# Nanobody variants against heme-degrading monooxygenase HmoA

The target is heme-degrading monooxygenase HmoA from Pseudomonadota.

Target sequence: MIATIWRFRVRPEMATEFARAYGPRGDWVHLFERAPGYAGTELLKLHGEPATWLTIDRWQSEAHYAHAKASLADEYAALDRRCEAYTYDETWLGLHTVID

Starting nanobody, numbered sequentially: EVQLVESGGGLVQPGGSLRLSCAASGFDFHSRQMSWVRQAPGKGLEWVATISAEEGDTDYVDSVKGRFTISRDNAKKSLYLQMNSLRAEDTAVYYCARILFGGYDFPYRGQGTLVTVSS

Predicted starting complex, target first:
């Protein structure tokens, strides 16, 4: 199992909209769950830094993740464009192996 | 639509310098982490450097640390790579990239700019 991690800095006035879209029942999850091997999303808010949030997206394997990137690319880009207003920083923190 | 246009490549001798530029449009450049990646002849894509949006935090592949400097100008929607002390192994097509999905497999990237380091 792998995880990809993103860090966001969220505009305070958009925090409710961000949490709705990026949360475990949000627009991103609805997109990702259409792809084989998607294993869920966690949305985390950093204590002490109210604008800083993380998403952790889990996939069964790198192969599933690579296939999802290819099949969802256009819809990802469209949703990403609609979500641009929520954040003032988006940083990919890399691909991780989940250690049990 | 997302567009990234790289420029500034060319032929340079070992030990020389080049400055690469990337003009970005079609997305909110100032809020996005940006990267340079390169592809040497007959090889896959290699990540070179990354710069965060807000704080300008940078990271580099070990082989270019101390020689290359990534920078950005959010007002001009531009990304830069200052390359000093160039070596033959730096010969590659260089791409300005915005990561889509995570990973460098399917980034938004332009056509690239060729850097050739040869005596």
């Amino acid at each position: 199992m792998i995880a990809t991690i993103w860090r966001f800095r969220v505009r305070p006035e958009m925090a409710t909209e961000f949490a709705r879209a990026y949360g475990p029942r949000g627009d991103w999850v609805h997109l990702f769950e259409r792809a084989p091997g998607y294993a869920g999303t966690e949305l985390l808010k950093l204590h002490g830094e109210p604008a800083t949030w993380l998403t952790i997206d889990r996939w069964q394997s790198e192969a599933h993740y690579a296939h999802a990137k290819a099949s969802l690319a256009d819809e990802y880009a469209a949703l990403d464009r609609r979500c641009e207003a929520y954040t003032y920083d988006e940083t990919w923190l890399g691909l991780h192996t989940v250690i049990d | 639509e997302v567009q990234l246009v790289e420029s500034g490549g060319g032929l340079v001798q070992p030990g020389g310098s080049l400055r690469l530029s990337c003009a970005a449009s079609g997305f909110d450049f100032h809020s996005r982490q940006m990267s340079w990646v390169r592809q040497a002849p007959g090889k896959g894509l290699e990540w070179v450097a990354t710069i965060s949006a807000e704080e300008g935090d940078t990271d580099y592949v070990d082989s270019v640390k101390g020689r290359f400097t990534i920078s950005r100008d959010n007002a001009k929607k531009s990304l830069y790579l200052q390359m000093n002390s160039l070596r033959a192994e730096d010969t590659a097509v260089y791409y300005c990239a915005r990561i889509l999905f995570g990973g460098y497999d399917f980034p938004y990237r332009g056509q690239g700019t060729l850097v050739t380091v040869s005596s």

All structures and binding effects here are computed, not measured in a laboratory.

## Trial 1: S31N+R32H+Q33N

S31N+R32H+Q33N sharply reduces predicted binding. In the starting nanobody's CDR1, Arg32 forms salt bridges with target Asp80, Glu84 and Glu90, while its neighbors Ser31 and Gln33 pair backbone to backbone with target Glu90. The variant has no reliable pose, but a shorter, mostly neutral histidine probably suits this acidic patch poorly.

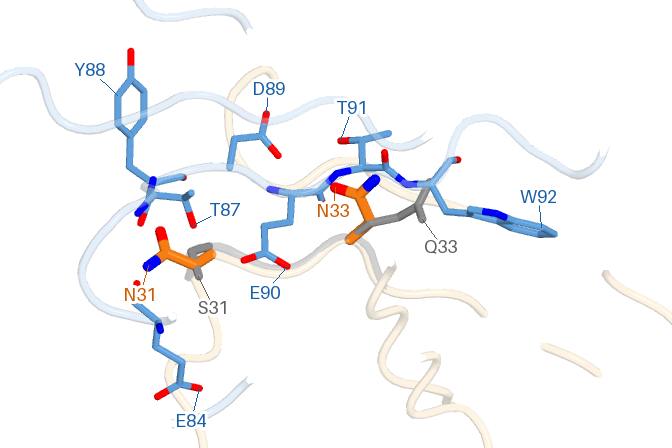
Q33N and S31N overlaid on the earlier pose near target Tyr88, Glu90 and Trp92, with old side chains gray, new ones orange and target residues blue. Each close-up shows one of several predicted models, with close polar atoms joined by dashes; a bond that most other predictions lack is treated as absent in the text.

## Trial 2: I99W+Y104L

I99W+Y104L is a poorer predicted binder than the start, still the current lead. In CDR3, Ile99 rests against target Trp92, which binder Tyr104 only grazes. Tryptophan may crowd that spot, though the variant's placement is too uncertain to tell.

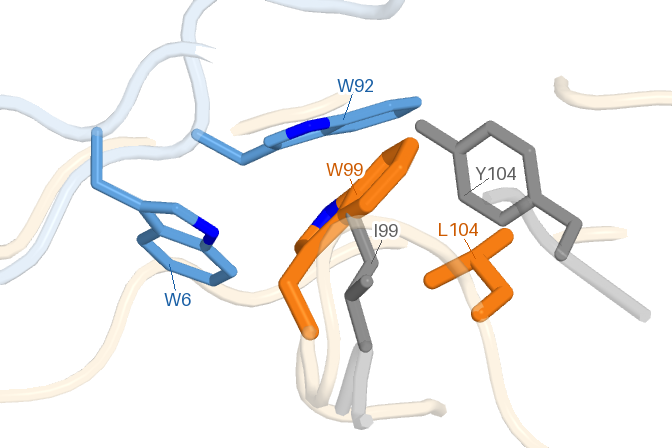
I99W and Y104L beside target Trp6 and Trp92.

## Trial 3: Q33L+G102F

With Q33L+G102F, predicted affinity decreases. Binder Gln33 hydrogen-bonds to the backbone of target Trp92, which a leucine side chain cannot do. The backbone of binder Gly102 bonds to target Tyr65 and Lys69, perhaps leaving little room for a ring. Without a dependable new pose, both explanations remain inferences.

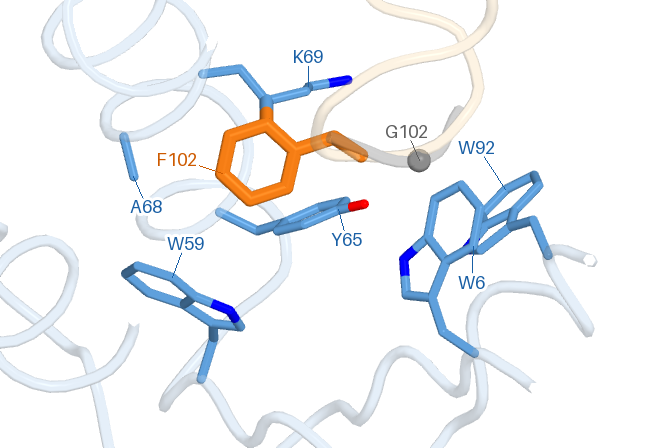
G102F among target Tyr65, Lys69 and Trp92.

## Trial 4: G103S+F106Y

G103S+F106Y is computed to be unfavorable. Binder Gly103 only brushes target Lys69 and Trp92, and binder Phe106 scarcely reaches that lysine. These marginal contacts do not explain the result, and the variant cannot be placed reliably.

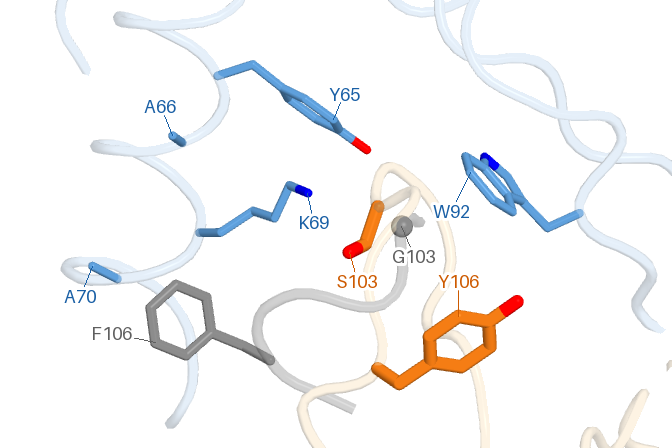
G103S and F106Y overlaid on the earlier pose near target Tyr65, Lys69 and Trp92.

## Trial 5: H30L+F101Q

H30L+F101Q is a far poorer predicted binder. Binder His30 is peripheral, but binder Phe101 nestles among target Phe32, Tyr65, Ala68, Lys69, Leu72 and Tyr76. Putting a polar amide in this largely hydrophobic pocket is the likelier problem, although no trustworthy pose emerges.

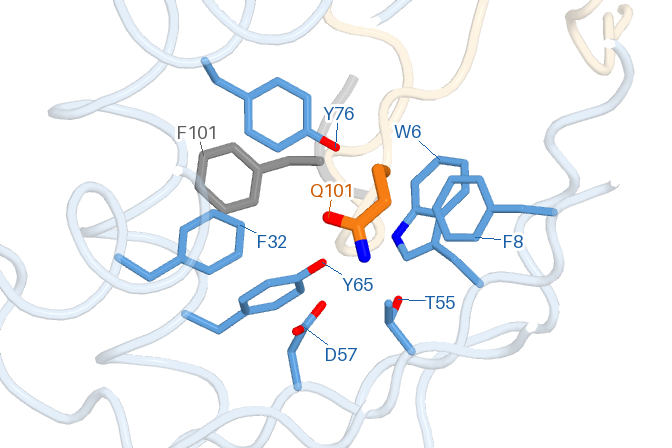
F101Q overlaid on the earlier pose near target Phe32, Tyr65 and Tyr76.

## Trial 6: S31A+L100F

S31A+L100F greatly improves predicted binding and becomes the current lead. Binder Ala31 keeps serine's contacts with target Tyr88 and Glu90. Where binder Leu100 meets only target Tyr76, Phe100 also covers target Ala73 and Ala77. Elsewhere, binder Ile99 gains packing against target Trp6, and binder Glu54 a backbone hydrogen bond to target Asp89. A broad ring plausibly fits well over the helix's small alanines, though neither edit is tested alone.

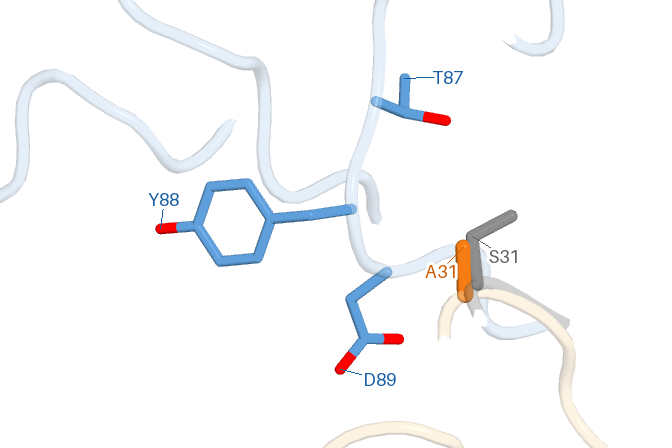
S31A beside target Thr87, Tyr88 and Asp89.

## Trial 7: D57W+D105E

D57W+D105E is predicted to weaken binding greatly. Binder Trp57 finds no stable contact, where aspartate had grazed target Arg7. Binder Glu105 keeps the salt bridge to target Lys69. Although binder Glu55 gains a bridge to target Arg7, backbone hydrogen bonds from binder Glu54 to target Asp89 and binder Gly102 to target Tyr65 disappear, suggesting that both loops sit less well.

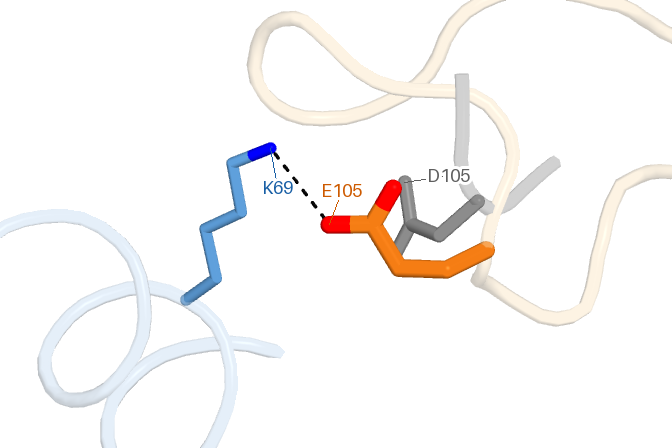
D105E beside target Lys69.

## Trial 8: R32W+Q33L

R32W+Q33L causes a large decrease in predicted affinity. It removes the charge facing target Asp80, Glu84 and Glu90, along with the amide that bonds to the backbone of target Trp92. No convincing pose results, but hydrophobic side chains would presumably leave these polar groups unsatisfied.

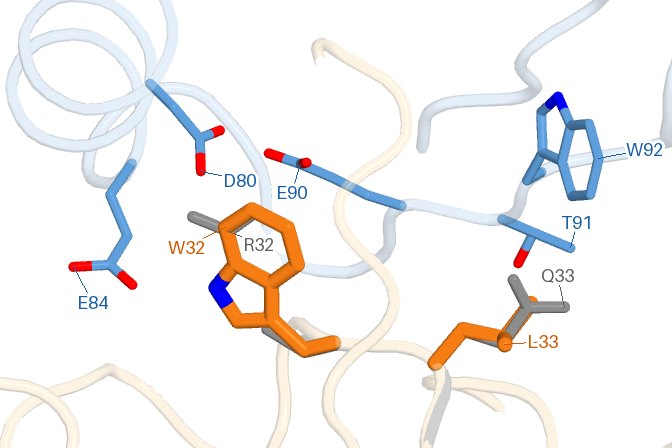
R32W and Q33L overlaid on the earlier pose near target Asp80, Glu84, Glu90 and Trp92.

## Trial 9: A31R+Y104V

A31R+Y104V is computed to be strongly unfavorable. Binder Arg31 bonds to the backbone of target Thr87, but gives up alanine's contacts with target Tyr88 and Glu90 and approaches target Arg11, which probably repels it. Binder Val104 loses the packing against target Trp92 that tyrosine has in the current lead. Binder Asp28 also lets go of target Glu84.

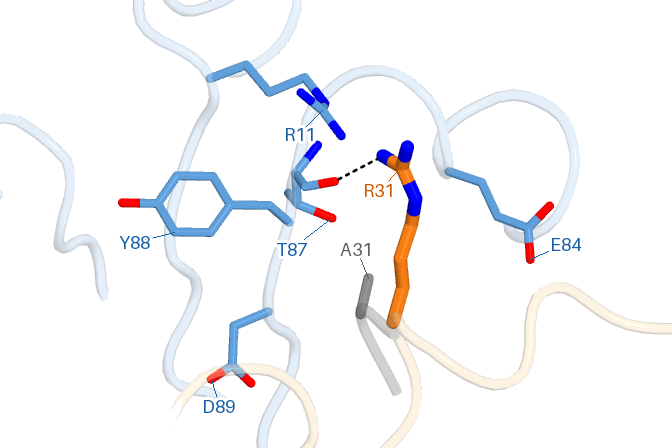
A31R near target Arg11, Thr87 and Tyr88.

## Trial 10: I99T+D105T

Predicted binding is reduced by I99T+D105T. Binder Thr99 still touches target Trp6 and Trp92, with less nonpolar surface than isoleucine offers. Target Lys69 loses both its salt bridge to binder Asp105 and its backbone hydrogen bond with binder Gly102. Either edit could account for the decline.

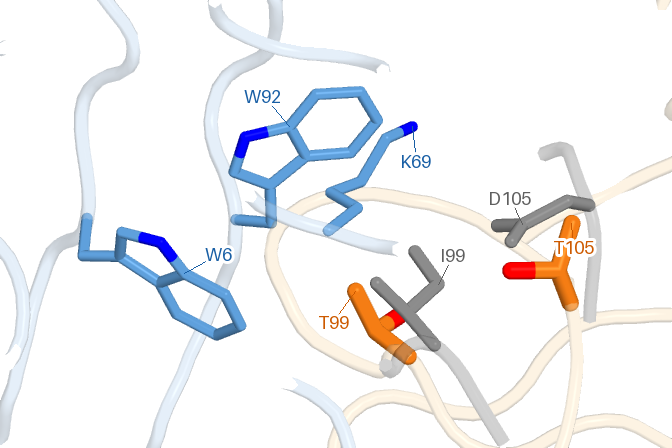
I99T and D105T with target Trp6, Lys69 and Trp92.

## Trial 11: G102Y+D105N

G102Y+D105N is a much poorer predicted binder. Asparagine lacks the charge that pairs binder Asp105 with target Lys69, and tyrosine adds bulk where the binder backbone approaches target Tyr65 and Lys69. The new pose is uncertain, but crowding would also fit trial 3.

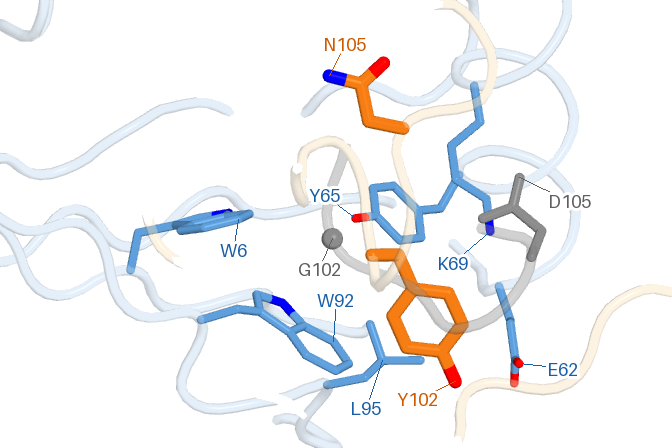
G102Y and D105N near target Tyr65, Lys69 and Trp92.

## Trial 12: S52T+F101W

With S52T+F101W, predicted affinity increases, and both edits enter the current lead. Binder Trp101 keeps phenylalanine's pocket contacts and also reaches target Trp59, while binder Tyr104 stops packing against target Trp92. Binder Thr52, like serine, only skims the target. Fuller occupation of the pocket may help, but tryptophan's share is not isolated.

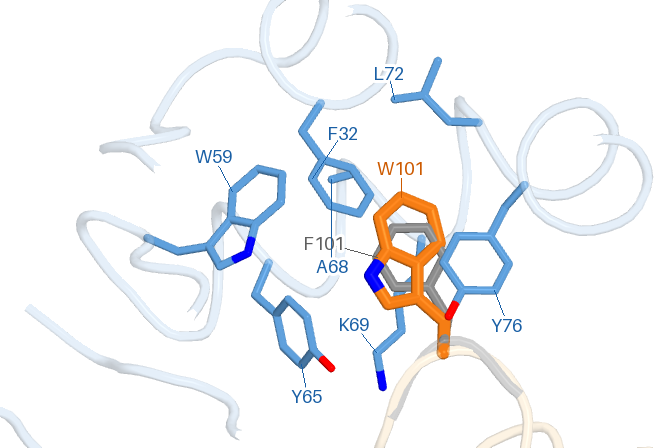
F101W among target Phe32, Trp59, Tyr65 and Tyr76.

## Trial 13: A31G+R32K

A31G+R32K is predicted to weaken binding. Binder Gly31 retains the backbone pairing with target Glu90 but no longer rests on target Tyr88. Binder Lys32 bridges to target Glu84 and Glu90 yet misses Asp80 in the same cluster. Arginine's broad guanidinium group probably spans these acids better than a single amine.

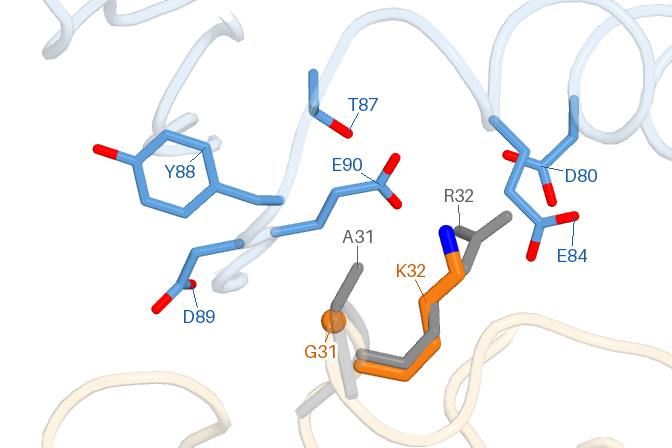
A31G and R32K near target Asp80, Glu84, Tyr88 and Glu90.

## Trial 14: D28N+A31S+W101F

D28N+A31S+W101F is a better predicted binder and becomes the current lead. Binder Asn28 keeps aspartate's packing and backbone hydrogen bond with target Glu84, plausibly with less charge repulsion. Binder Ser31 matches alanine's contacts. Binder Phe101 gives up target Trp59, while binder Tyr104 regains target Trp92. Because the edits come together, this does not rank phenylalanine above tryptophan.

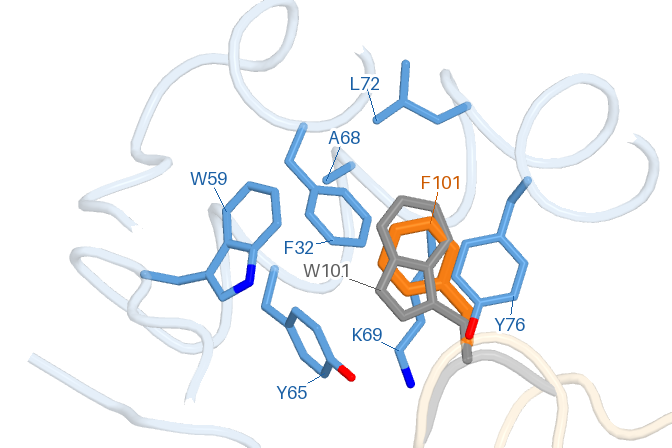
W101F among target Phe32, Trp59, Tyr65 and Leu72.

## Trial 15: N28S+S31H

N28S+S31H reduces predicted binding. Binder Ser28 trades packing against target Glu84 for an added hydrogen bond to it. Binder His31 keeps serine's contacts and also bonds to the backbone of target Thr87. The contacts give no clear reason for the loss, but extra hydrogen bonds need not repay the cost of displacing water.

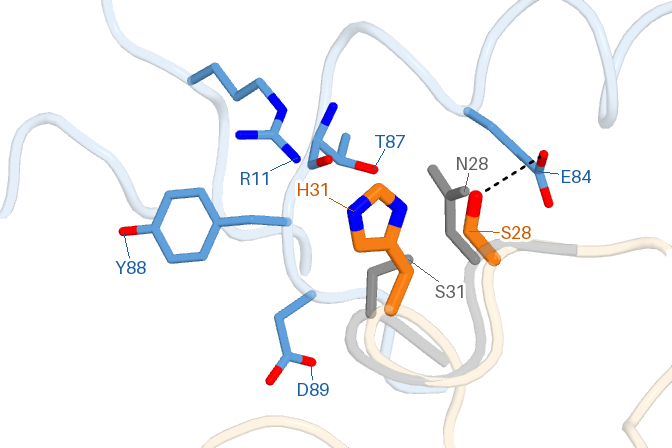
N28S and S31H near target Glu84, Thr87 and Tyr88.

## Trial 16: E54R+D57S+F100Y

Predicted affinity decreases with E54R+D57S+F100Y. Binder Arg54 still lies against target Tyr88 and Asp89 but loses the backbone hydrogen bond to the latter, and binder position 57 remains without a stable contact. Binder Tyr100 bonds to the backbone of target Ala73 but no longer covers target Ala77. Its hydroxyl may shift the ring, though the edit at 54 could matter as much.

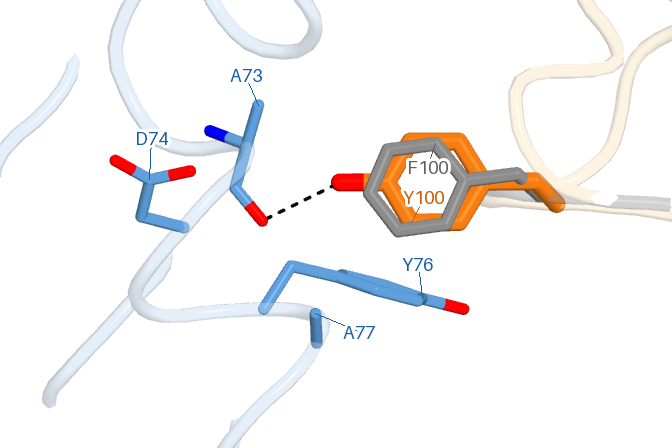
F100Y beside target Ala73, Tyr76 and Ala77.

## Trial 17: R98L+F101D

R98L+F101D is computed to be highly unfavorable. Binder Leu98 loses arginine's salt bridge to target Asp80. Binder Asp101 touches only target Tyr65 and Lys69, leaving much of the pocket, and binder Phe100 slips off target Ala73. Losing both a charge pair and an aromatic anchor probably explains the size of the drop.

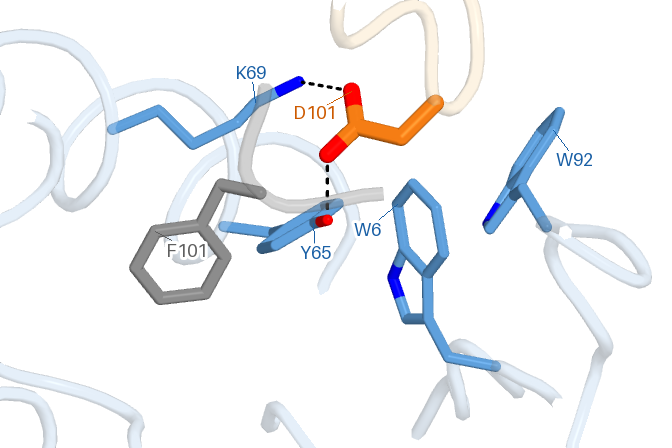
F101D near target Tyr65 and Lys69, with the old binder overlaid on the new pose.

## Trial 18: S31M+R98S

S31M+R98S greatly reduces predicted binding. Serine cannot replace the salt bridge from binder Arg98 to target Asp80, and methionine may be too large beside target Tyr88, consistent with the arginine and histidine variants at binder position 31. The modelled pose is too doubtful to confirm either idea.

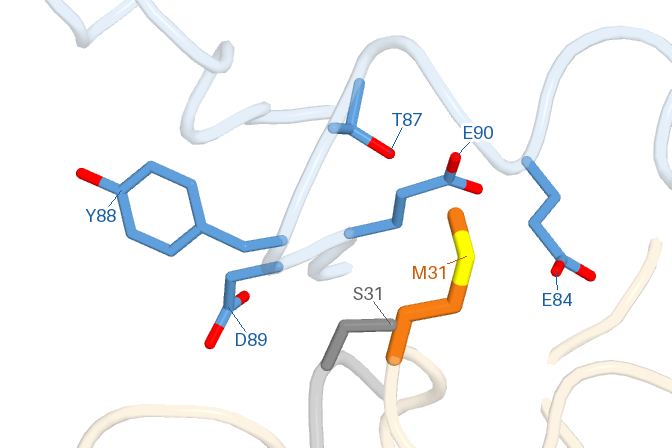
S31M near target Glu84, Tyr88 and Glu90.

## What the predictions favor

The best design overall comes from trial 14. It differs from the start by D28N+S52T+L100F and is a far better predicted binder, with a confidently modelled interface.

Final sequence: EVQLVESGGGLVQPGGSLRLSCAASGFNFHSRQMSWVRQAPGKGLEWVATITAEEGDTDYVDSVKGRFTISRDNAKKSLYLQMNSLRAEDTAVYYCARIFFGGYDFPYRGQGTLVTVSS

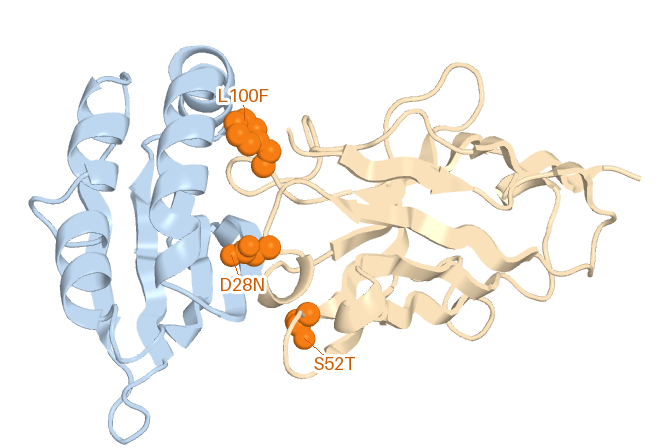
The final complex, with the target pale blue, the binder pale orange and side chains that differ from the start as orange spheres.

Every trial combines edits, so preferences at single positions are inferred. In CDR3, the predictions favor phenylalanine at 100 over target Ala73, Tyr76 and Ala77, and phenylalanine or tryptophan at 101 in the adjacent pocket. They also favor keeping binder Ile99 and Tyr104 against target Trp92, and glycine at 102 for close backbone contact.

Around this core, they favor complementary charges: binder Arg32 and Arg98 at the target's acidic patch, and binder Asp105 at target Lys69. Neutral asparagine at binder position 28 appears to suit target Glu84. Along the target strand from Tyr88 to Trp92, the preferred binder residues are serine or alanine at 31, Gln33 and Glu54.

The predictions argue against bulky side chains at binder positions 31 and 102, small polar or charged replacements for the ring at 101, and giving up either arginine.